The site on this Blautia response regulator poses a problem of mixed chemistry. It combines greasy side chains such as leucine and tyrosine with charged groups and loops whose backbone offers hydrogen bonds. A binder has to cover the nonpolar parts without stranding the polar ones. Nothing here was made or assayed: all structures and effects on binding are predictions.

Target sequence: MIAALYDENAGERRQLADYLKQCGREELRTVKVIPFESHVEFCKAVRDRVENFDLLVVAQDGTFSLEVMDMLRQYTTEMKIFWFSDLDFSVRSYSYGTLWFGKKPVDLQAMRKAFKRVIQCECLPKTGL

Starting binder, a 73-residue helical minibinder: MTEKEKKQLARNALTAMAFNELDNYGKEGPYTESDLKEIMKRVRELYEEVNGEIDDEYFDKFSKKFIEFVLRQ

Each round alters the template, the best design so far, and is compared with it. The target residues discussed are numbered 73 and up, and all lower numbers belong to the binder.

## Round 1: K4E/L46V/F62Y

K4E/L46V/F62Y is about level with the template by the score, so it is not kept. V46 still meets the target's Y94, Y62 adds L129 to its contact with L124, and position 4 loses only a glancing touch. Elsewhere, a new salt bridge from D23 to R117 may be offset by the loss of R11's hydrogen bonds.

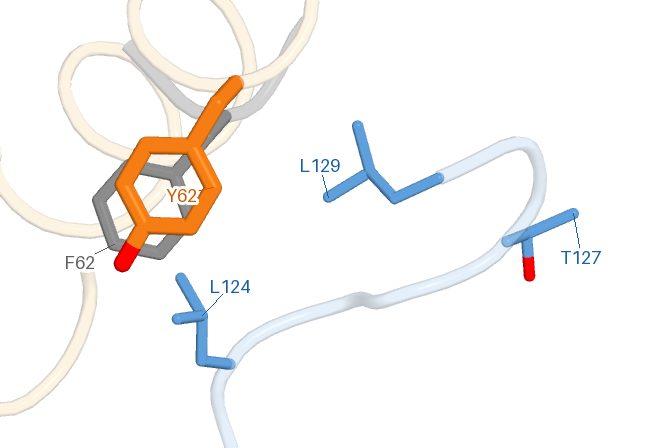
F62Y near target L124 and L129, with the old side chain in gray, the new in orange and target residues in blue. Dashes in these pictures mark polar contacts in a single prediction; some don't hold up in repeat predictions, and the text doesn't count them.

## Round 2: A16K

A16K is far inferior by the score. The methyl group of A16, on helix 1, rests against the target's Y94 and L99, whereas the lysine variant cannot be placed reliably. A long, charged side chain probably has no room there.

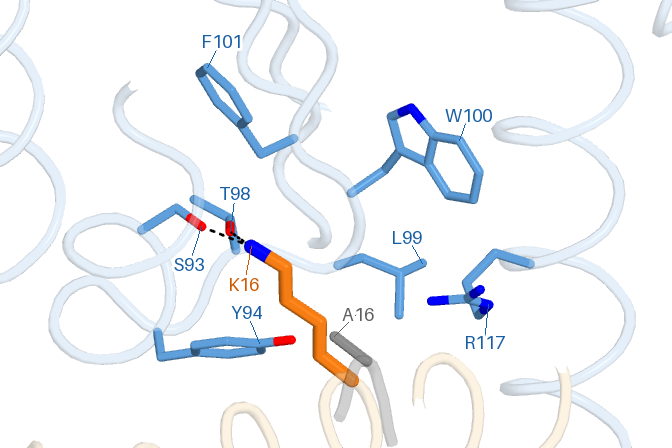
A16K with target Y94, L99 and R117.

## Round 3: A16F/F19H

A16F/F19H also proves far inferior, with no dependable binding mode. Phenylalanine brings bulk to position 16, while histidine makes the ring lying on the target's R117, Q120 and L124 more polar. Either could be responsible.

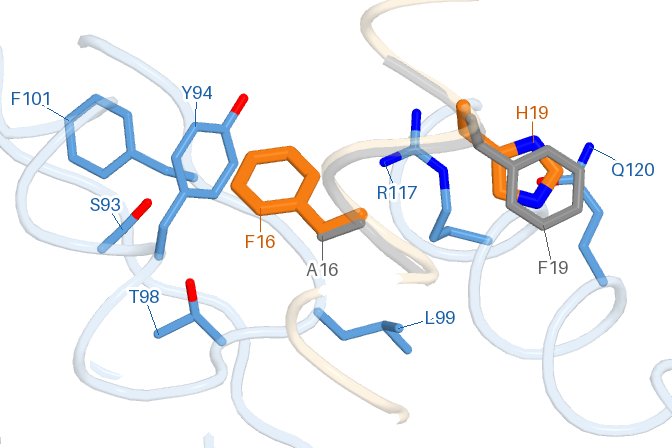
A16F/F19H with target Y94, L99, R117 and Q120.

## Round 4: R11F/Y58F

By the score, R11F/Y58F is superior and becomes the template. R11 donated hydrogen bonds to the backbone of the target's C121 and L124; F11 instead lies against L124, K126 and L129. On helix 3, F58 trades T127 and G128 for L129, and K65 gains a hydrogen bond to the T127 backbone. Covering the leucines may be worth more than arginine's bonds, though neither substitution is tested alone.

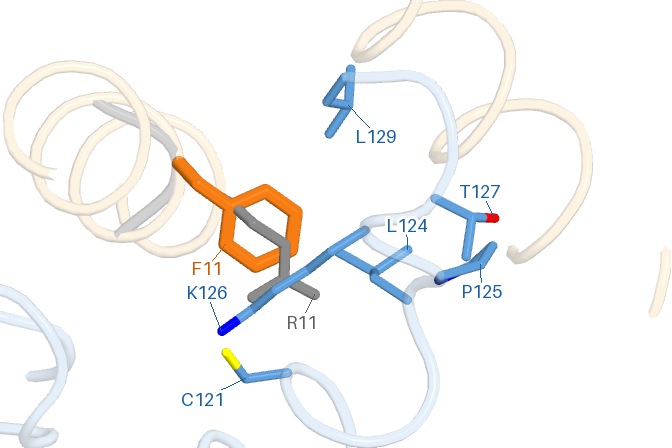
R11F with target C121, L124, K126 and L129.

## Round 5: E5Q/Q8R

E5Q/Q8R leaves the score about unchanged and is set aside. Q5 adds a hydrogen bond from its backbone to the target's T77, while R8 exchanges Q8's bond to T77 for a salt bridge with E78. L9 and N12 gain bonds to the same loop. Extra polar contacts need not pay, since each replaces bonds to water.

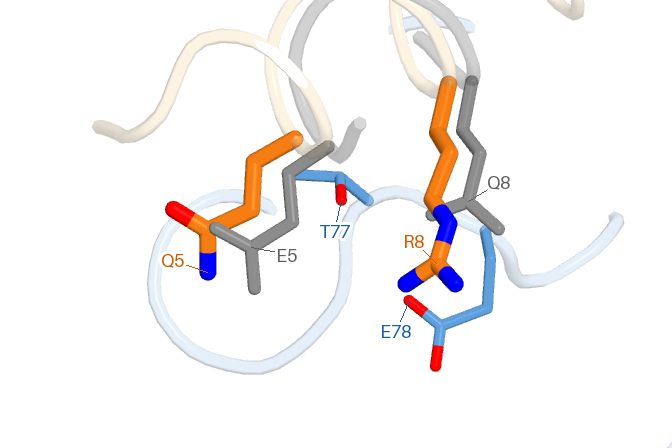
E5Q/Q8R with target T77 and E78.

## Round 6: F19Y/L46P/K65P

F19Y/L46P/K65P is far inferior to the template. Y19 keeps the target's R117 and Q120 and adds L124, but P46 leaves Y94, and P65 loses the T127 bond and barely reaches P125. Proline lacks the backbone NH that a helix uses, so distortion of helices 2 and 3 is a likely cause.

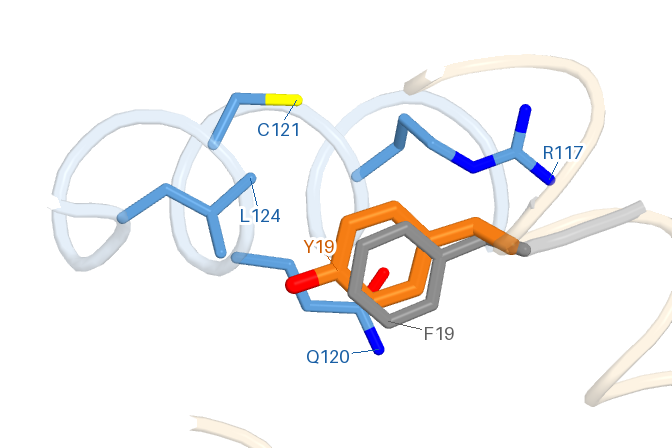
F19Y with target R117, Q120 and L124.

## Round 7: L46F/N51G

The score rates L46F/N51G far inferior. F46 touches the target's Y94 as leucine did, and G51 gives up only marginal contact with Y94 and S95. These contacts do not explain the drop; a bulky ring or a flexible glycine may unsettle helix 2.

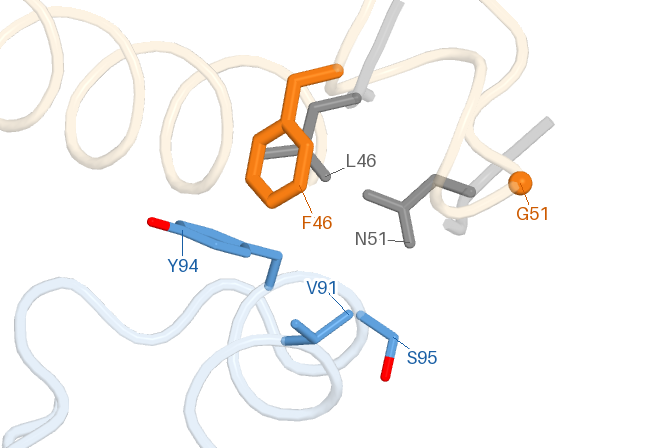
L46F/N51G with target V91, Y94 and S95.

## Round 8: E5Q

E5Q alone is superior by the score and is carried forward. Both side chains lie on the target's T77, but with glutamine, L9 bonds backbone to backbone with T77 and N12 bonds to the M79 backbone. Removing a negative charge near E78 may let helix 1 settle against this loop. In round 5, Q8R apparently cancelled the benefit.

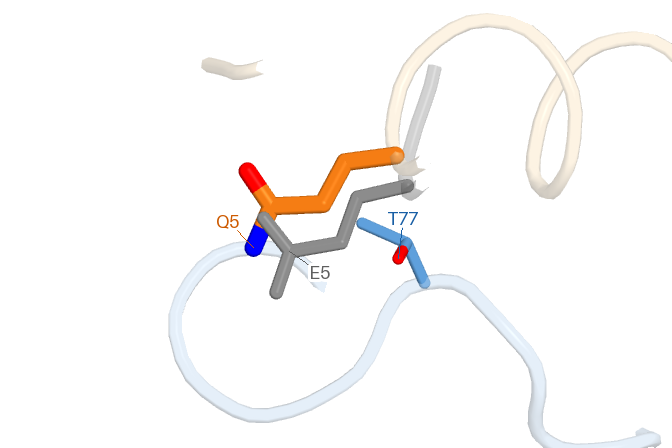
E5Q with target T77.

## Round 9: A16L

A16L comes out far inferior. Leucine keeps the target's Y94 but loses L99, and the hydrogen bonds of Q8 and L9 to T77 and of N12 to M79 disappear. Since even a nonpolar replacement fares badly, the obstacle is probably size, with helix 1 pushed out of position.

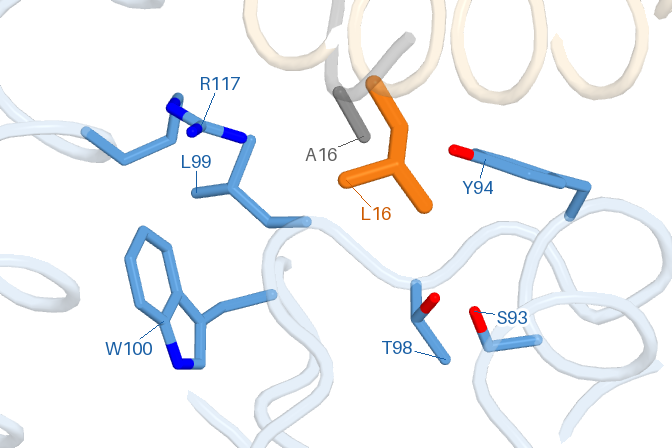
A16L with target Y94 and L99.

## Round 10: L9N/F11D/F69N

L9N/F11D/F69N is far inferior by the score. N9 loses the target's R73, N69 loses C123, and D11 abandons L124 and L129 for hydrogen bonds to T127. All three replace a hydrophobic side chain with a small polar one, and the new bonds seem poor compensation for the lost packing.

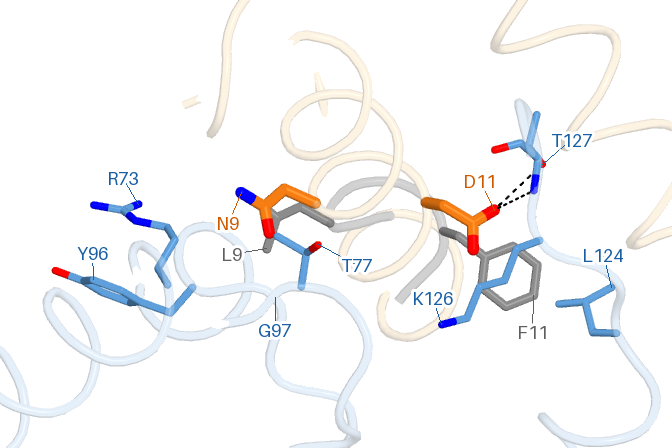
L9N/F11D with target R73, T77, L124 and T127.

## Round 11: K7E/N20S

With K7E/N20S, the design is far inferior. E7 gains a salt bridge to the target's K126, but S20 appears too short to keep asparagine's hydrogen bonds to Y94 and R117. Several bonds to T77 and M79 also go. Losing the N20 anchor plausibly outweighs the new charge pair.

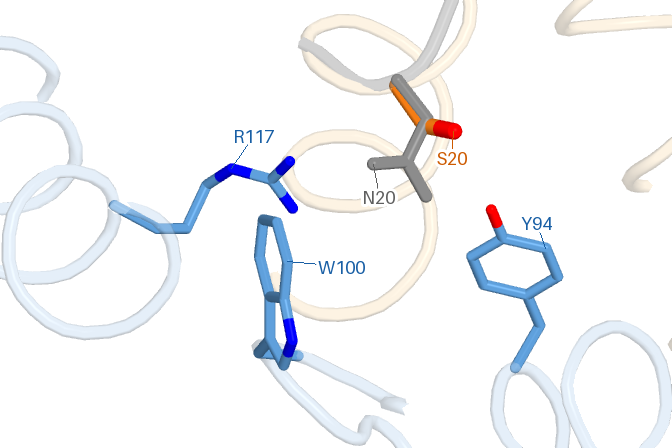
N20S with target Y94 and R117.

## Round 12: K65R

K65R roughly ties with the template, which stays. Arginine reproduces lysine's hydrogen bonds to the backbone of the target's P125 and T127, along with its packing on P125 and L129. Either long cation seems to serve.

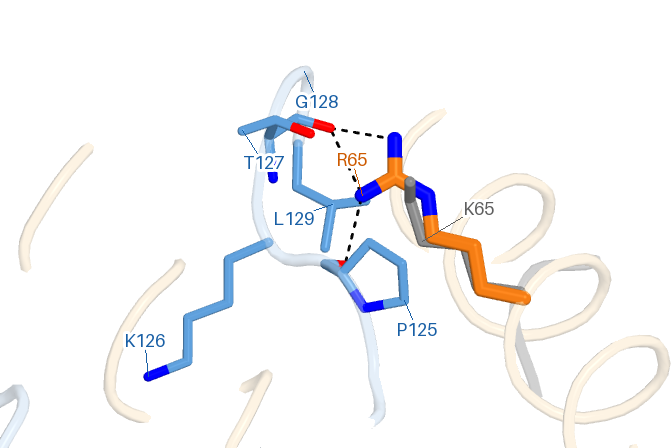
K65R with target P125, T127 and L129.

## Round 13: L9I/N12Q/K65N

L9I/N12Q/K65N is superior by the score, and all three enter the template. I9 keeps the target's R73 and T77, though not the backbone bond. Q12, one methylene longer than asparagine, exchanges the M79 bond for bonds to R73 and the T77 backbone, a reach that may suit this polar patch. N65 stays on P125 and bonds to T127 in place of lysine's backbone bonds.

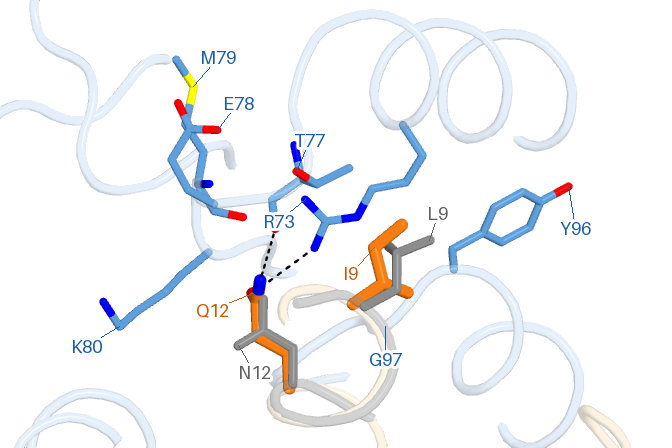
L9I/N12Q with target R73, T77 and M79.

## Round 14: I9L

The reversal I9L makes little difference to the score, so I9 stays. Both isomers lie against the target's R73 and T77. The previous gain therefore probably comes from N12Q, K65N or both.

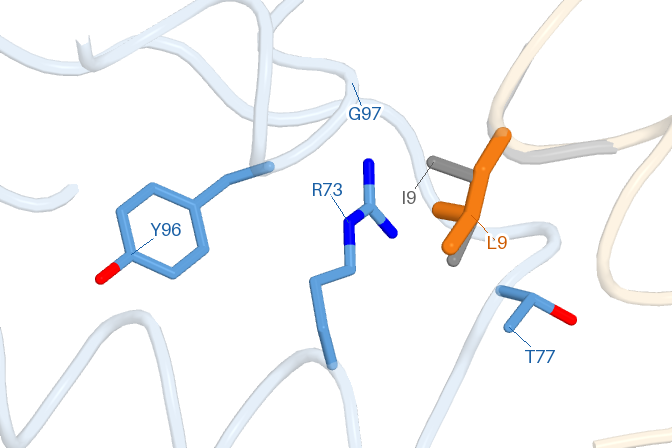
I9L with target R73 and T77.

## Round 15: T15M/N20A/K61H

T15M/N20A/K61H is inferior by the score. M15 trades the target's L99 for Q120, H61 stays on T127, and A20 cannot form asparagine's bonds to Y94 and R117. The echo of round 11 points to N20, though neither round isolates it.

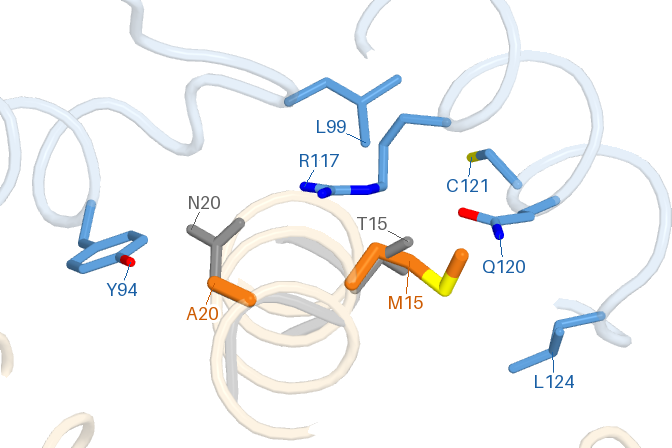
T15M/N20A with target Y94, L99, R117 and Q120.

## Round 16: M17I

M17I scores about even with the template and is not adopted. Isoleucine meets the target's Y94 just as methionine does, suggesting that this contact needs nonpolar surface more than an exact shape.

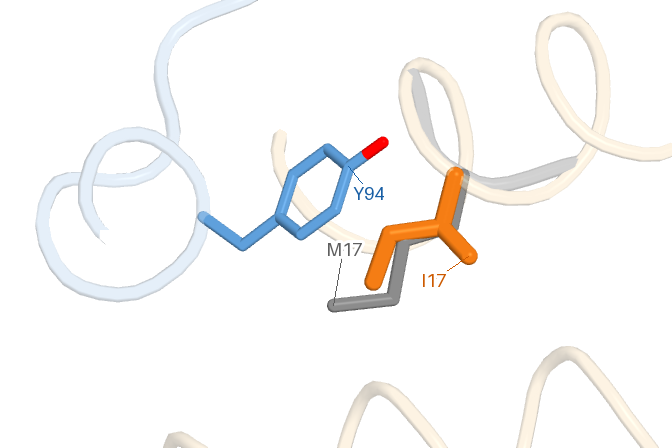
M17I with target Y94.

## Round 17: Q12A/F19Y/K61E

Far inferior is the score's verdict on Q12A/F19Y/K61E, which finds no trustworthy placement. Alanine removes the amide that bonded to the target's R73 and T77, a plausible cause. However, the added hydroxyl near R117 and Q120 and the charge reversal near T127 may also contribute.

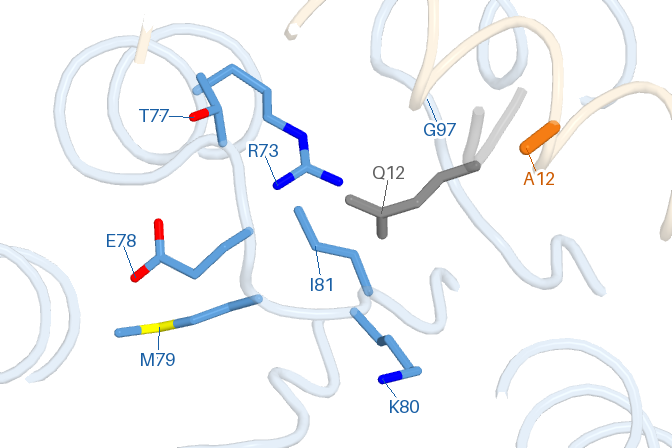
Q12A, laid onto the earlier design's pose, with target R73, T77 and G97.

## Round 18: A16N/F19Q

A16N/F19Q is far inferior despite new hydrogen bonds. N16 bonds to the target's R117 and the T98 backbone, and Q19 to Q120, while Q12 shifts from T77 toward M79 and I81. Crowding at position 16 again fits, perhaps compounded by losing the aromatic face of F19.

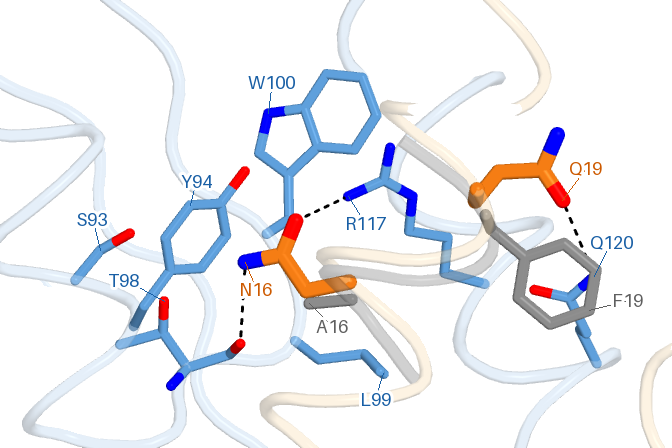
A16N/F19Q with target T98, R117 and Q120.

## Round 19: F11Y/M17K/V50I

By the score, F11Y/M17K/V50I is far inferior. Of the target's C121, L124, K126 and L129, all touched by F11, tyrosine retains only L129. K17 puts a charge beside Y94, and I50 extends from S95 to V91 and Y94, while L46 loses Y94. A hydroxyl that fits poorly among the leucines is one possible cause.

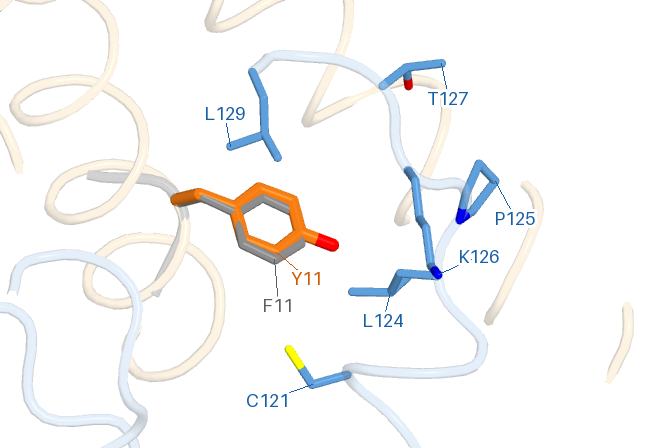
F11Y with target C121, L124, K126 and L129.

## What the target wants

The best design is the round 13 template, carrying E5Q/L9I/R11F/N12Q/Y58F/K65N. It is far superior to the start by the score, and its interface is modelled with confidence.

Final binder: MTEKQKKQIAFQALTAMAFNELDNYGKEGPYTESDLKEIMKRVRELYEEVNGEIDDEFFDKFSKNFIEFVLRQ

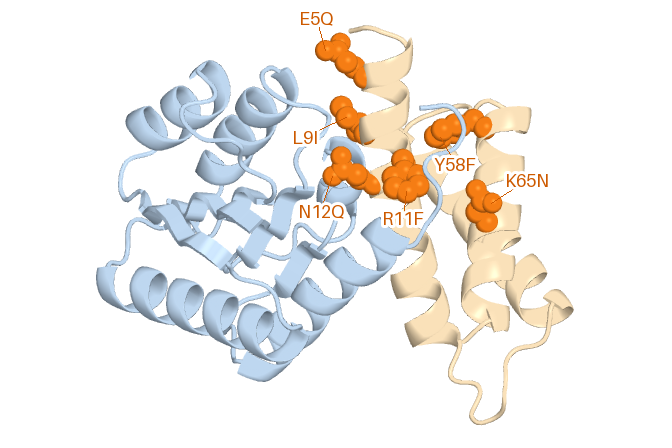
The final complex, with the target pale blue, the binder pale orange and side chains that differ from the start as orange spheres.

The predictions favor an interface carried by helix 1. At the target's R73 and T77, they favor neutral glutamines at binder positions 5, 8 and 12, with leucine or isoleucine at 9. In the middle, they favor a small A16 against Y94 and L99, a nonpolar residue at 17, F19 over R117 and Q120, and N20 bridging Y94 and R117. Around L124 and L129, they favor hydrophobic cover from F11, supported by F62 and F69, with a hydrogen-bonding side chain at 65 for T127. Several of these preferences rest on combined substitutions.

The predictions argue most clearly against enlarging position 16. They also disfavor shortening 12 or 20, placing polar groups at 11 or 19, putting proline in the helices, and giving up close packing to gain a salt bridge or hydrogen bond.